# Mutating a helical minibinder against a carboxypeptidase-like regulatory domain

The site posed a problem of mixed chemistry. Hydrophobic side chains on its loops lay beside serines and acidic residues, so a binder had to cover greasy surface without stripping polar groups of their partners. The target was a carboxypeptidase-like regulatory domain-containing protein from unclassified Bacteroides.

Target sequence: MKTIILSLTLALSMSFSLNASNKTSNEKKSAMKETAAIESVENAEAVFTLNGTVYDPNENEALSGACIEIDGKKYYSDLSGNFNIPSLRKGKYTVSVNFISYQSQTVEVDLSKNETIEIAIRQL

Starting minibinder, 65 residues: NYIIRKMKKMTNKMIKYYTKLYMKKILKVEQQGGSPEDDEELKLIKYILSILTIIFEILYELENQ

Predicted starting complex, target first:
Amino acid sequence: MKTIILSLTLALSMSFSLNASNKTSNEKKSAMKETAAIESVENAEAVFTLNGTVYDPNENEALSGACIEIDGKKYYSDLSGNFNIPSLRKGKYTVSVNFISYQSQTVEVDLSKNETIEIAIRQL
Amino acid sequence: NYIIRKMKKMTNKMIKYYTKLYMKKILKVEQQGGSPEDDEELKLIKYILSILTIIFEILYELENQ
């Protein structure tokens, strides 16, 4: 049972920031007048956003603070049980959802556009 | 055992309650320009969640015997 380890890291990883980056007063000085324009146009692959909710279907309630892991990165559901994962390239992803006292759930998502999913998890 | 299952469900509700409280407090501390790692209330909530998790695991094991 690895729930003790998960719960101890839960408190450390629950730093939910509201896009609140401090205003940067760092001025970027691009004072280059010499434009020897070698423009390498990089192929910008389309990126998509995966939105979703984590909920308990038996209690009929959204779960706040659930950990969503995708592509090796962790995200957490907000106070309404929602998550938003931006800047994902087209492809197949394995999405893992964990919450203490709940059974882990894994979902496969084939992302070819912005998507919204609902992930149901059950109490242990 | 009915009693153990009922206590497990209550513990689960408490875990969800304090998890939301923790998230709300983080937002409040950050809104006020504070540092969450220095907030004593946040430390207390983390401690409560740790205790509740241990209680849940004990109840889960007892229920599945």

Every structure and outcome here was computed, and none was measured in a laboratory. Each step applied several mutations to the incumbent, the best design so far. Target residues are always labelled as such, and all others belong to the binder.

## Step 1: K to Y at position 9, N to Y at 12, E to T at 30, T to L at 53

On helix 1, N12 hydrogen-bonded to target S101 and Q123, K9 grazed target Q123, and E30 had no steady partner. On helix 2, T53 rested against target S7 and I100.

Here the mutations sharply lowered predicted binding. No reliable complex emerged, perhaps because the larger side chains at 12 and 53 crowded the target.

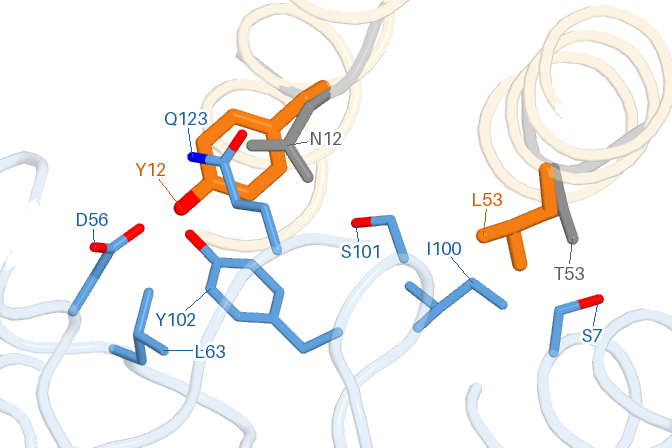
N to Y at position 12 and T to L at 53, overlaid on the earlier pose, with old side chains gray, new ones orange, and target residues including I100, S101 and Q123 blue. Throughout, dashed lines are the polar contacts of just the one model drawn; the description keeps to bonds found in a majority of the models.

## Step 2: Y to H at position 2, N to T at 12, L to I at 27, D to Y at 39

N12 bonded to target S101 and Q123, L27 brushed target L79, and Y2 and D39 made no lasting contact.

Adding these mutations was predicted to tighten binding, and all four were carried forward. T12 kept the hydrogen bond to target S101, lost the other, and packed against target S101, Y102 and Q123. I27 settled onto target L79. Threonine's pairing of hydroxyl and methyl may have suited this partly polar spot, though the gain could not be assigned to one mutation.

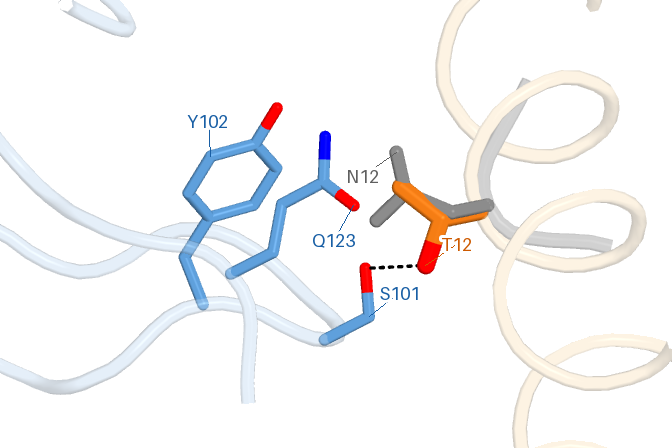
N to T at position 12, beside target S101, Y102 and Q123.

## Step 3: K to V at position 20, I to K at 27, E to V at 57, Y to L at 60

K20 skimmed target S64 and L79, while I27, E57 and Y60 leaned on target L79, I4 and L124, respectively.

These mutations rendered the modelled binder far less sticky, with no dependable placement. Putting a charge beside target L79 and removing the ring at 60 were plausible costs.

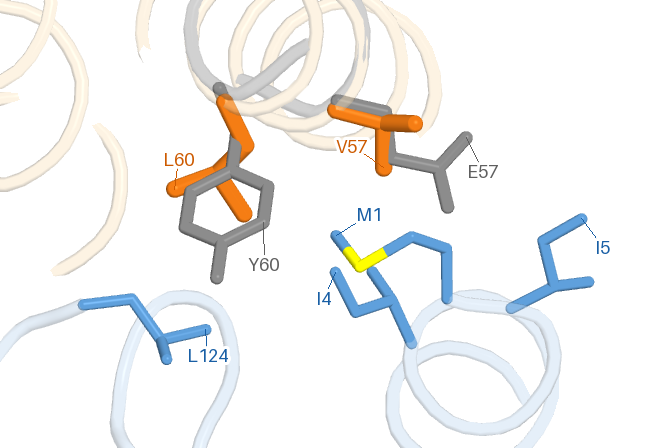
E to V at position 57 and Y to L at 60, overlaid on the earlier pose near target I4 and L124.

## Step 4: K to L at position 20, E to W at 30, E to V at 57

K20 lay at the edge of target S64 and L79, E30 grazed target L18, and E57 met target I4.

After these mutations, predicted affinity was much lower and the pose uncertain. As in step 3, hydrophobic residues had replaced K20 and E57, which cast suspicion on both changes without separating them.

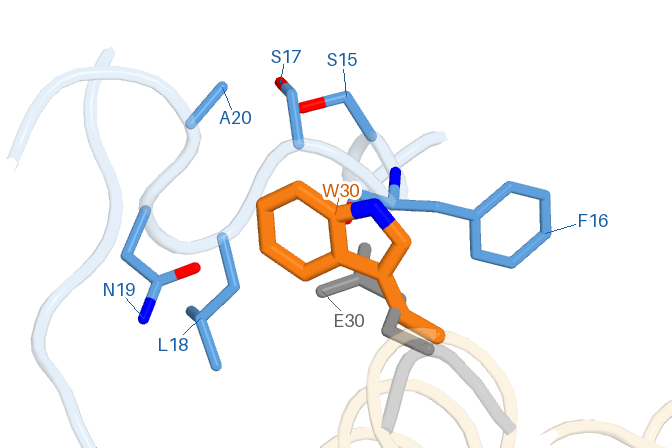
E to W at position 30, overlaid on the earlier pose near target S15 through A20.

## Step 5: Y to A at position 22, E to G at 30, F to N at 56, E to V at 61

F56 covered target S101 and L124. E30 and E61 just reached target L18 and M1, respectively, and Y22 had no steady partner.

The variant was predicted to bind far worse. N56 hydrogen-bonded to target S101, but the binder shifted and T12 lost its own bond to that serine. The other new residues held no contacts. A small amide probably could not replace the ring's packing.

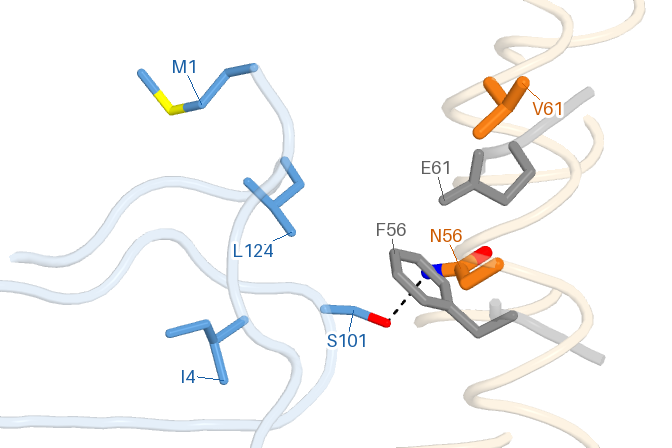
F to N at position 56 and E to V at 61, with target M1, S101 and L124.

## Step 6: Y to V at position 22, I to L at 27, F to Q at 56, Y to W at 60

F56 and Y60 shared target L124, I27 met target L79, and Y22 remained unengaged.

Relative to the incumbent, these mutations seemed to strongly disfavor the modelled complex. L27 and W60 kept those partners and V22 found none. Q56 bonded to target S101 but left target L124, while T12 lost its hydrogen bond and K16 and T19 lost packing. Again, an amide appeared a poor substitute for phenylalanine.

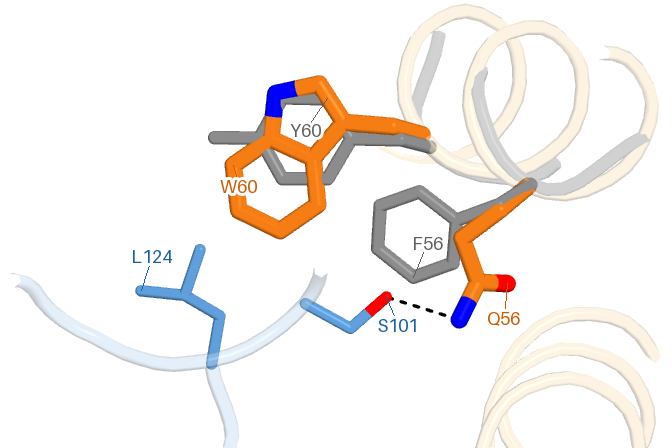
F to Q at position 56 and Y to W at 60 near target S101 and L124, with the old binder overlaid on the new pose.

## Step 7: K to E at position 9, T to F at 19, Y to W at 22

T19 sat against target F99, K9 brushed target Q123, and Y22 lacked a partner.

Here the mutations greatly lowered computed binding. E9 still brushed target Q123, F19 reached target A11, S15, F99 and I100, and W22 met target L12 and S15. However, T12 lost packing with target S101, and K16 with target L63. The rings may have gained contacts at the expense of the existing fit.

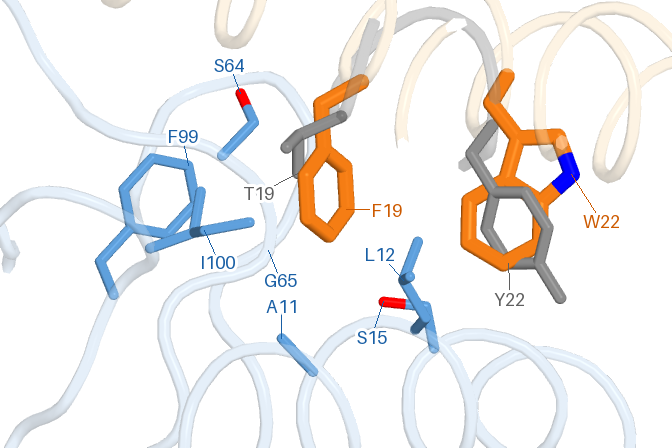
T to F at position 19 and Y to W at 22, with target L12, S15, F99 and I100.

## Step 8: K to Y at position 20, Y to W at 22, K to I at 46, S to V at 50

K20 only skimmed target S64 and L79, as K46 and S50 did target L12. Y22 held no contact.

Adding these mutations was expected to make binding much weaker. No trustworthy pose resulted, and such faint original contacts did not explain the loss.

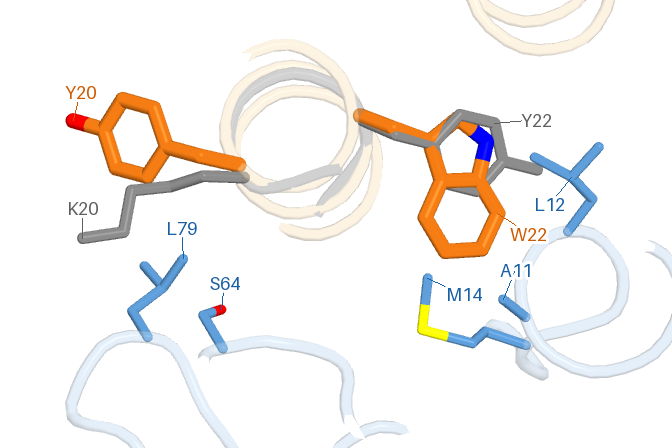
K to Y at position 20 and Y to W at 22, overlaid on the earlier pose near target M14, S64 and L79.

## Step 9: K to L at position 8, L to H at 49, T to M at 53, Y to W at 60

K8 hydrogen-bonded to the backbone of target L124, a residue Y60 also touched. L49 met target L12, and T53 met target L8 and I100.

These mutations left the binder far less sticky in the prediction and moved its pose. M53 retained target I100 and W60 retained target L124, but positions 8 and 49 lost contact. Leucine's side chain cannot donate a hydrogen bond, which likely contributed.

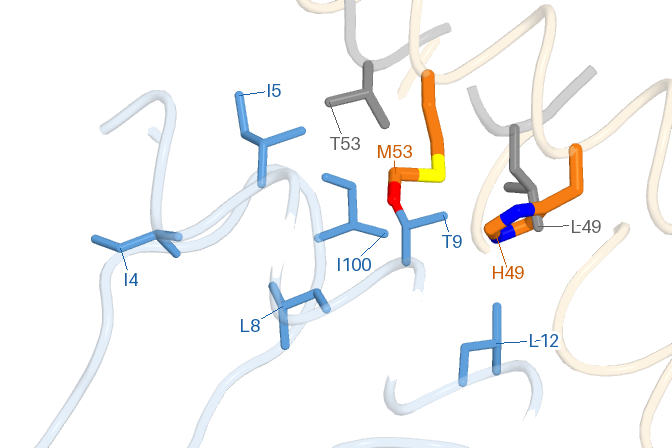
T to M at position 53 and L to H at 49, with target L8, L12 and I100.

## Step 10: T to K at position 12, I to L at 26, S to P at 50, F to V at 56

T12 and F56 both engaged target S101, I26 lay against target F16, and S50 grazed target L12.

After these mutations, computed affinity was far lower, with no credible docking. A long lysine at 12, a helix-breaking proline and the missing ring could each have been responsible.

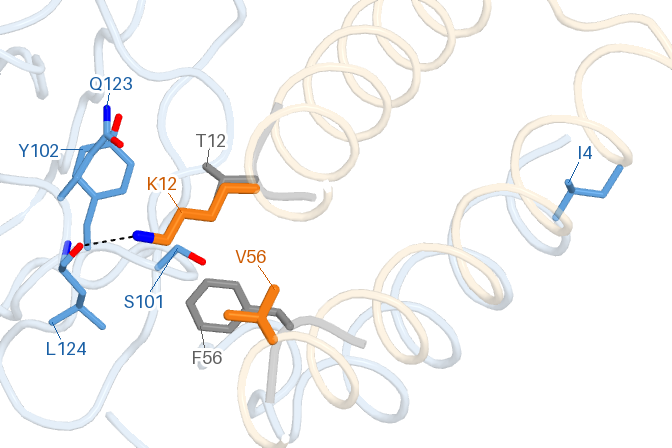
T to K at position 12 and F to V at 56, with target S101, Y102, Q123 and L124.

## Step 11: M to N at position 23, I to E at 26, T to L at 53

M23 stretched across target S64, G65 and D78. I26 touched target F16, and T53 touched target L8 and I100.

The variant was modelled as binding much worse and could not be placed reliably. Polar replacements may have spoiled helix 1's packing, although L53 had also accompanied the loss in step 1.

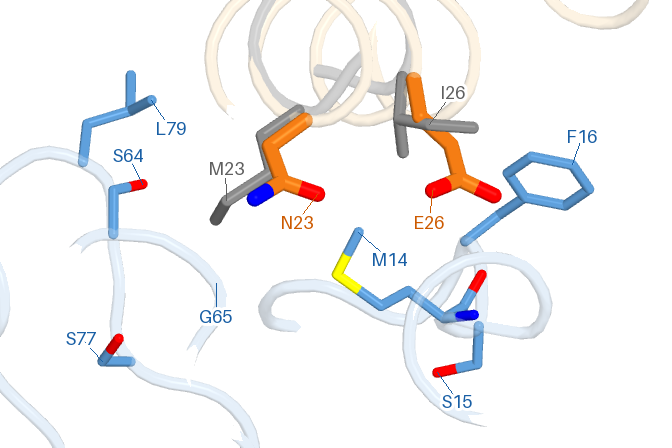
M to N at position 23 and I to E at 26, overlaid on the earlier pose near target F16, S64 and G65.

## Step 12: T to L at position 12, M to T at 23, I to W at 27, K to V at 46

T12 bonded to target S101, M23 covered target G65 and nearby residues, I27 met target L79, and K46 brushed target L12.

Relative to the incumbent, these mutations were predicted to heavily disfavor complex formation. The pose was unresolved, but losing the hydroxyl at 12 and reshaping the packing at 23 and 27 were possible causes.

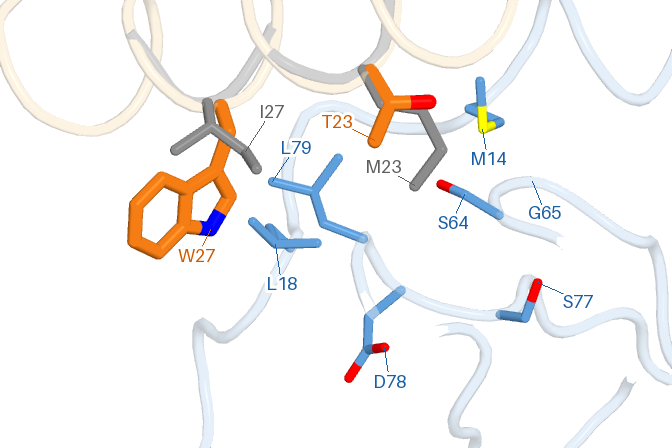
M to T at position 23 and I to W at 27, overlaid on the earlier pose near target G65, D78 and L79.

## Step 13: K to R at position 8, I to L at 15, E to M at 30, T to F at 53

K8 bonded to the backbone of target L124, I15 and T53 shared target I100, and E30 grazed target L18.

Here the mutations steeply lowered predicted binding. R8, L15 and F53 preserved their predecessors' contacts, and M30 grazed target N19. Yet T12 let go of target S101, and M23 of target S64. Altered shapes around target I100 may have nudged helix 1 away.

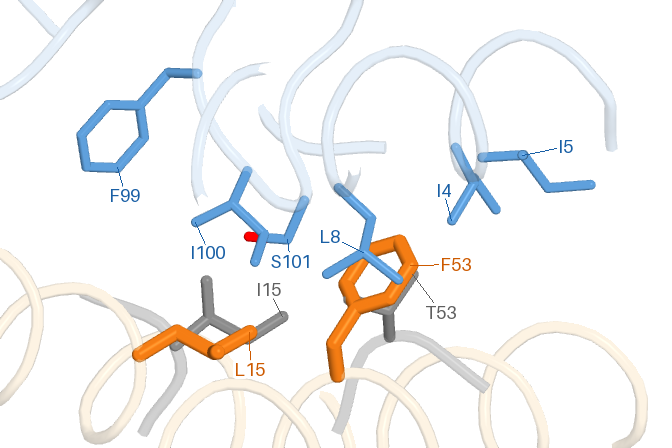
T to F at position 53 and I to L at 15, with target L8, I100 and S101.

## Step 14: T to S at position 12, T to V at 19, I to L at 26, L to I at 49

T12 engaged target S101, Y102 and Q123, while T19, I26 and L49 touched target F99, F16 and L12, respectively.

Adding these mutations left expected binding about the same, so the incumbent stayed. S12 kept the hydrogen bond without the packing, and V19 kept target F99. L26 and I49 made only glancing contacts. These conservative changes were apparently tolerated, though gains and losses could have cancelled.

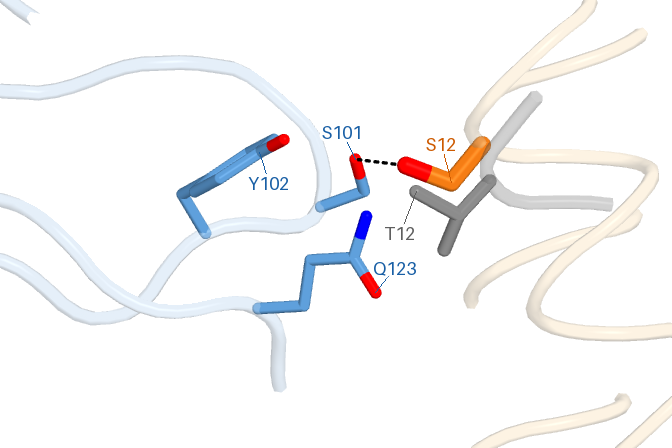
T to S at position 12, beside target S101, Y102 and Q123.

## Step 15: I to M at position 3, T to V at 19, Y to K at 22

Of these helix 1 residues, only T19 had a steady partner, target F99.

The mutations rendered the modelled binder stickier, and this variant became the incumbent. V19 packed against target G65 as well as F99, although M23 lost target S64 and D78. M3 and K22 made no lasting contact. Trading threonine's hydroxyl for a methyl probably suited the neighboring ring without adding much bulk, but that mutation was never tested alone.

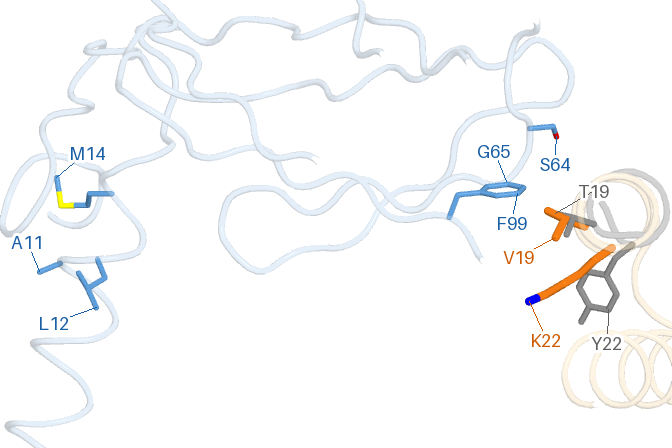
T to V at position 19 and Y to K at 22, with target M14, G65 and F99.

## Step 16: Y to E at position 17, K to E at 24, S to A at 50, I to T at 51

K24 lay against target L79, and the other three had no steady contacts.

After these mutations, predicted affinity was far lower. The binder shifted, E24 scarcely reached target L79, and K16, V19 and I27 lost packing even as M23 gained some. Glutamate's shorter chain and reversed charge may have suited this partly acidic surface poorly.

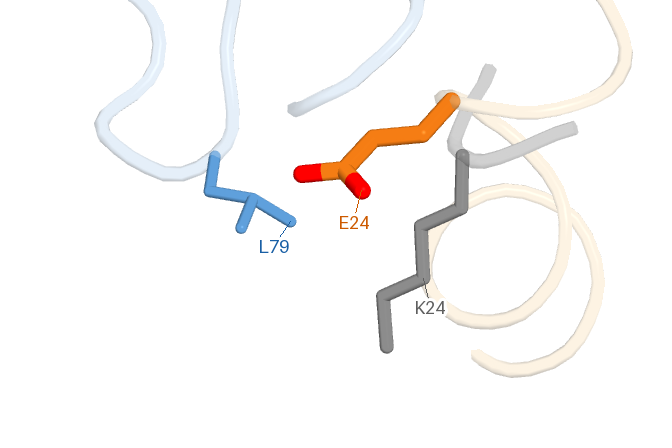
K to E at position 24 beside target L79, with the old binder overlaid on the new pose.

## What the target wanted from a binder

The best design came from step 15 and also carried the mutations of step 2. It was predicted to bind far better than the start, with a confidently modelled interface.

Final sequence: NHMIRKMKKMTTKMIKYYVKLKMKKIIKVEQQGGSPEDYEELKLIKYILSILTIIFEILYELENQ

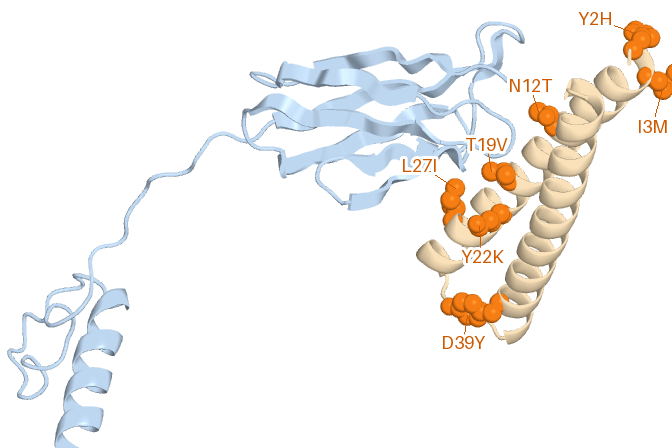
The whole final complex, with the target pale blue, the binder pale orange, and side chains that differ from the start as orange spheres.

On helix 1, the predictions favored a small hydrogen-bonding residue at 12 for target S101, a compact valine at 19 for target F99, and hydrophobic I15, M23 and I27 for target I100, G65 and L79. Lysines completed this face. K8 bonded to the backbone of target L124, K24 rested on target L79, and K16, never mutated, formed a salt bridge with target E61 and a hydrogen bond with target Y102. On helix 2, the predictions favored a small T53 beside target I100, and aromatic F56 and Y60 around target L124.

Because mutations came in groups, the warnings were inferences. The predictions disfavored variants with bulk at 12, 19 or 53, no ring at 56, short polar residues at 23, an acid at 24, or hydrophobic replacements for K8, K20 or E57. They favored modest changes of shape that preserved the hydrogen bond from position 12 to target S101.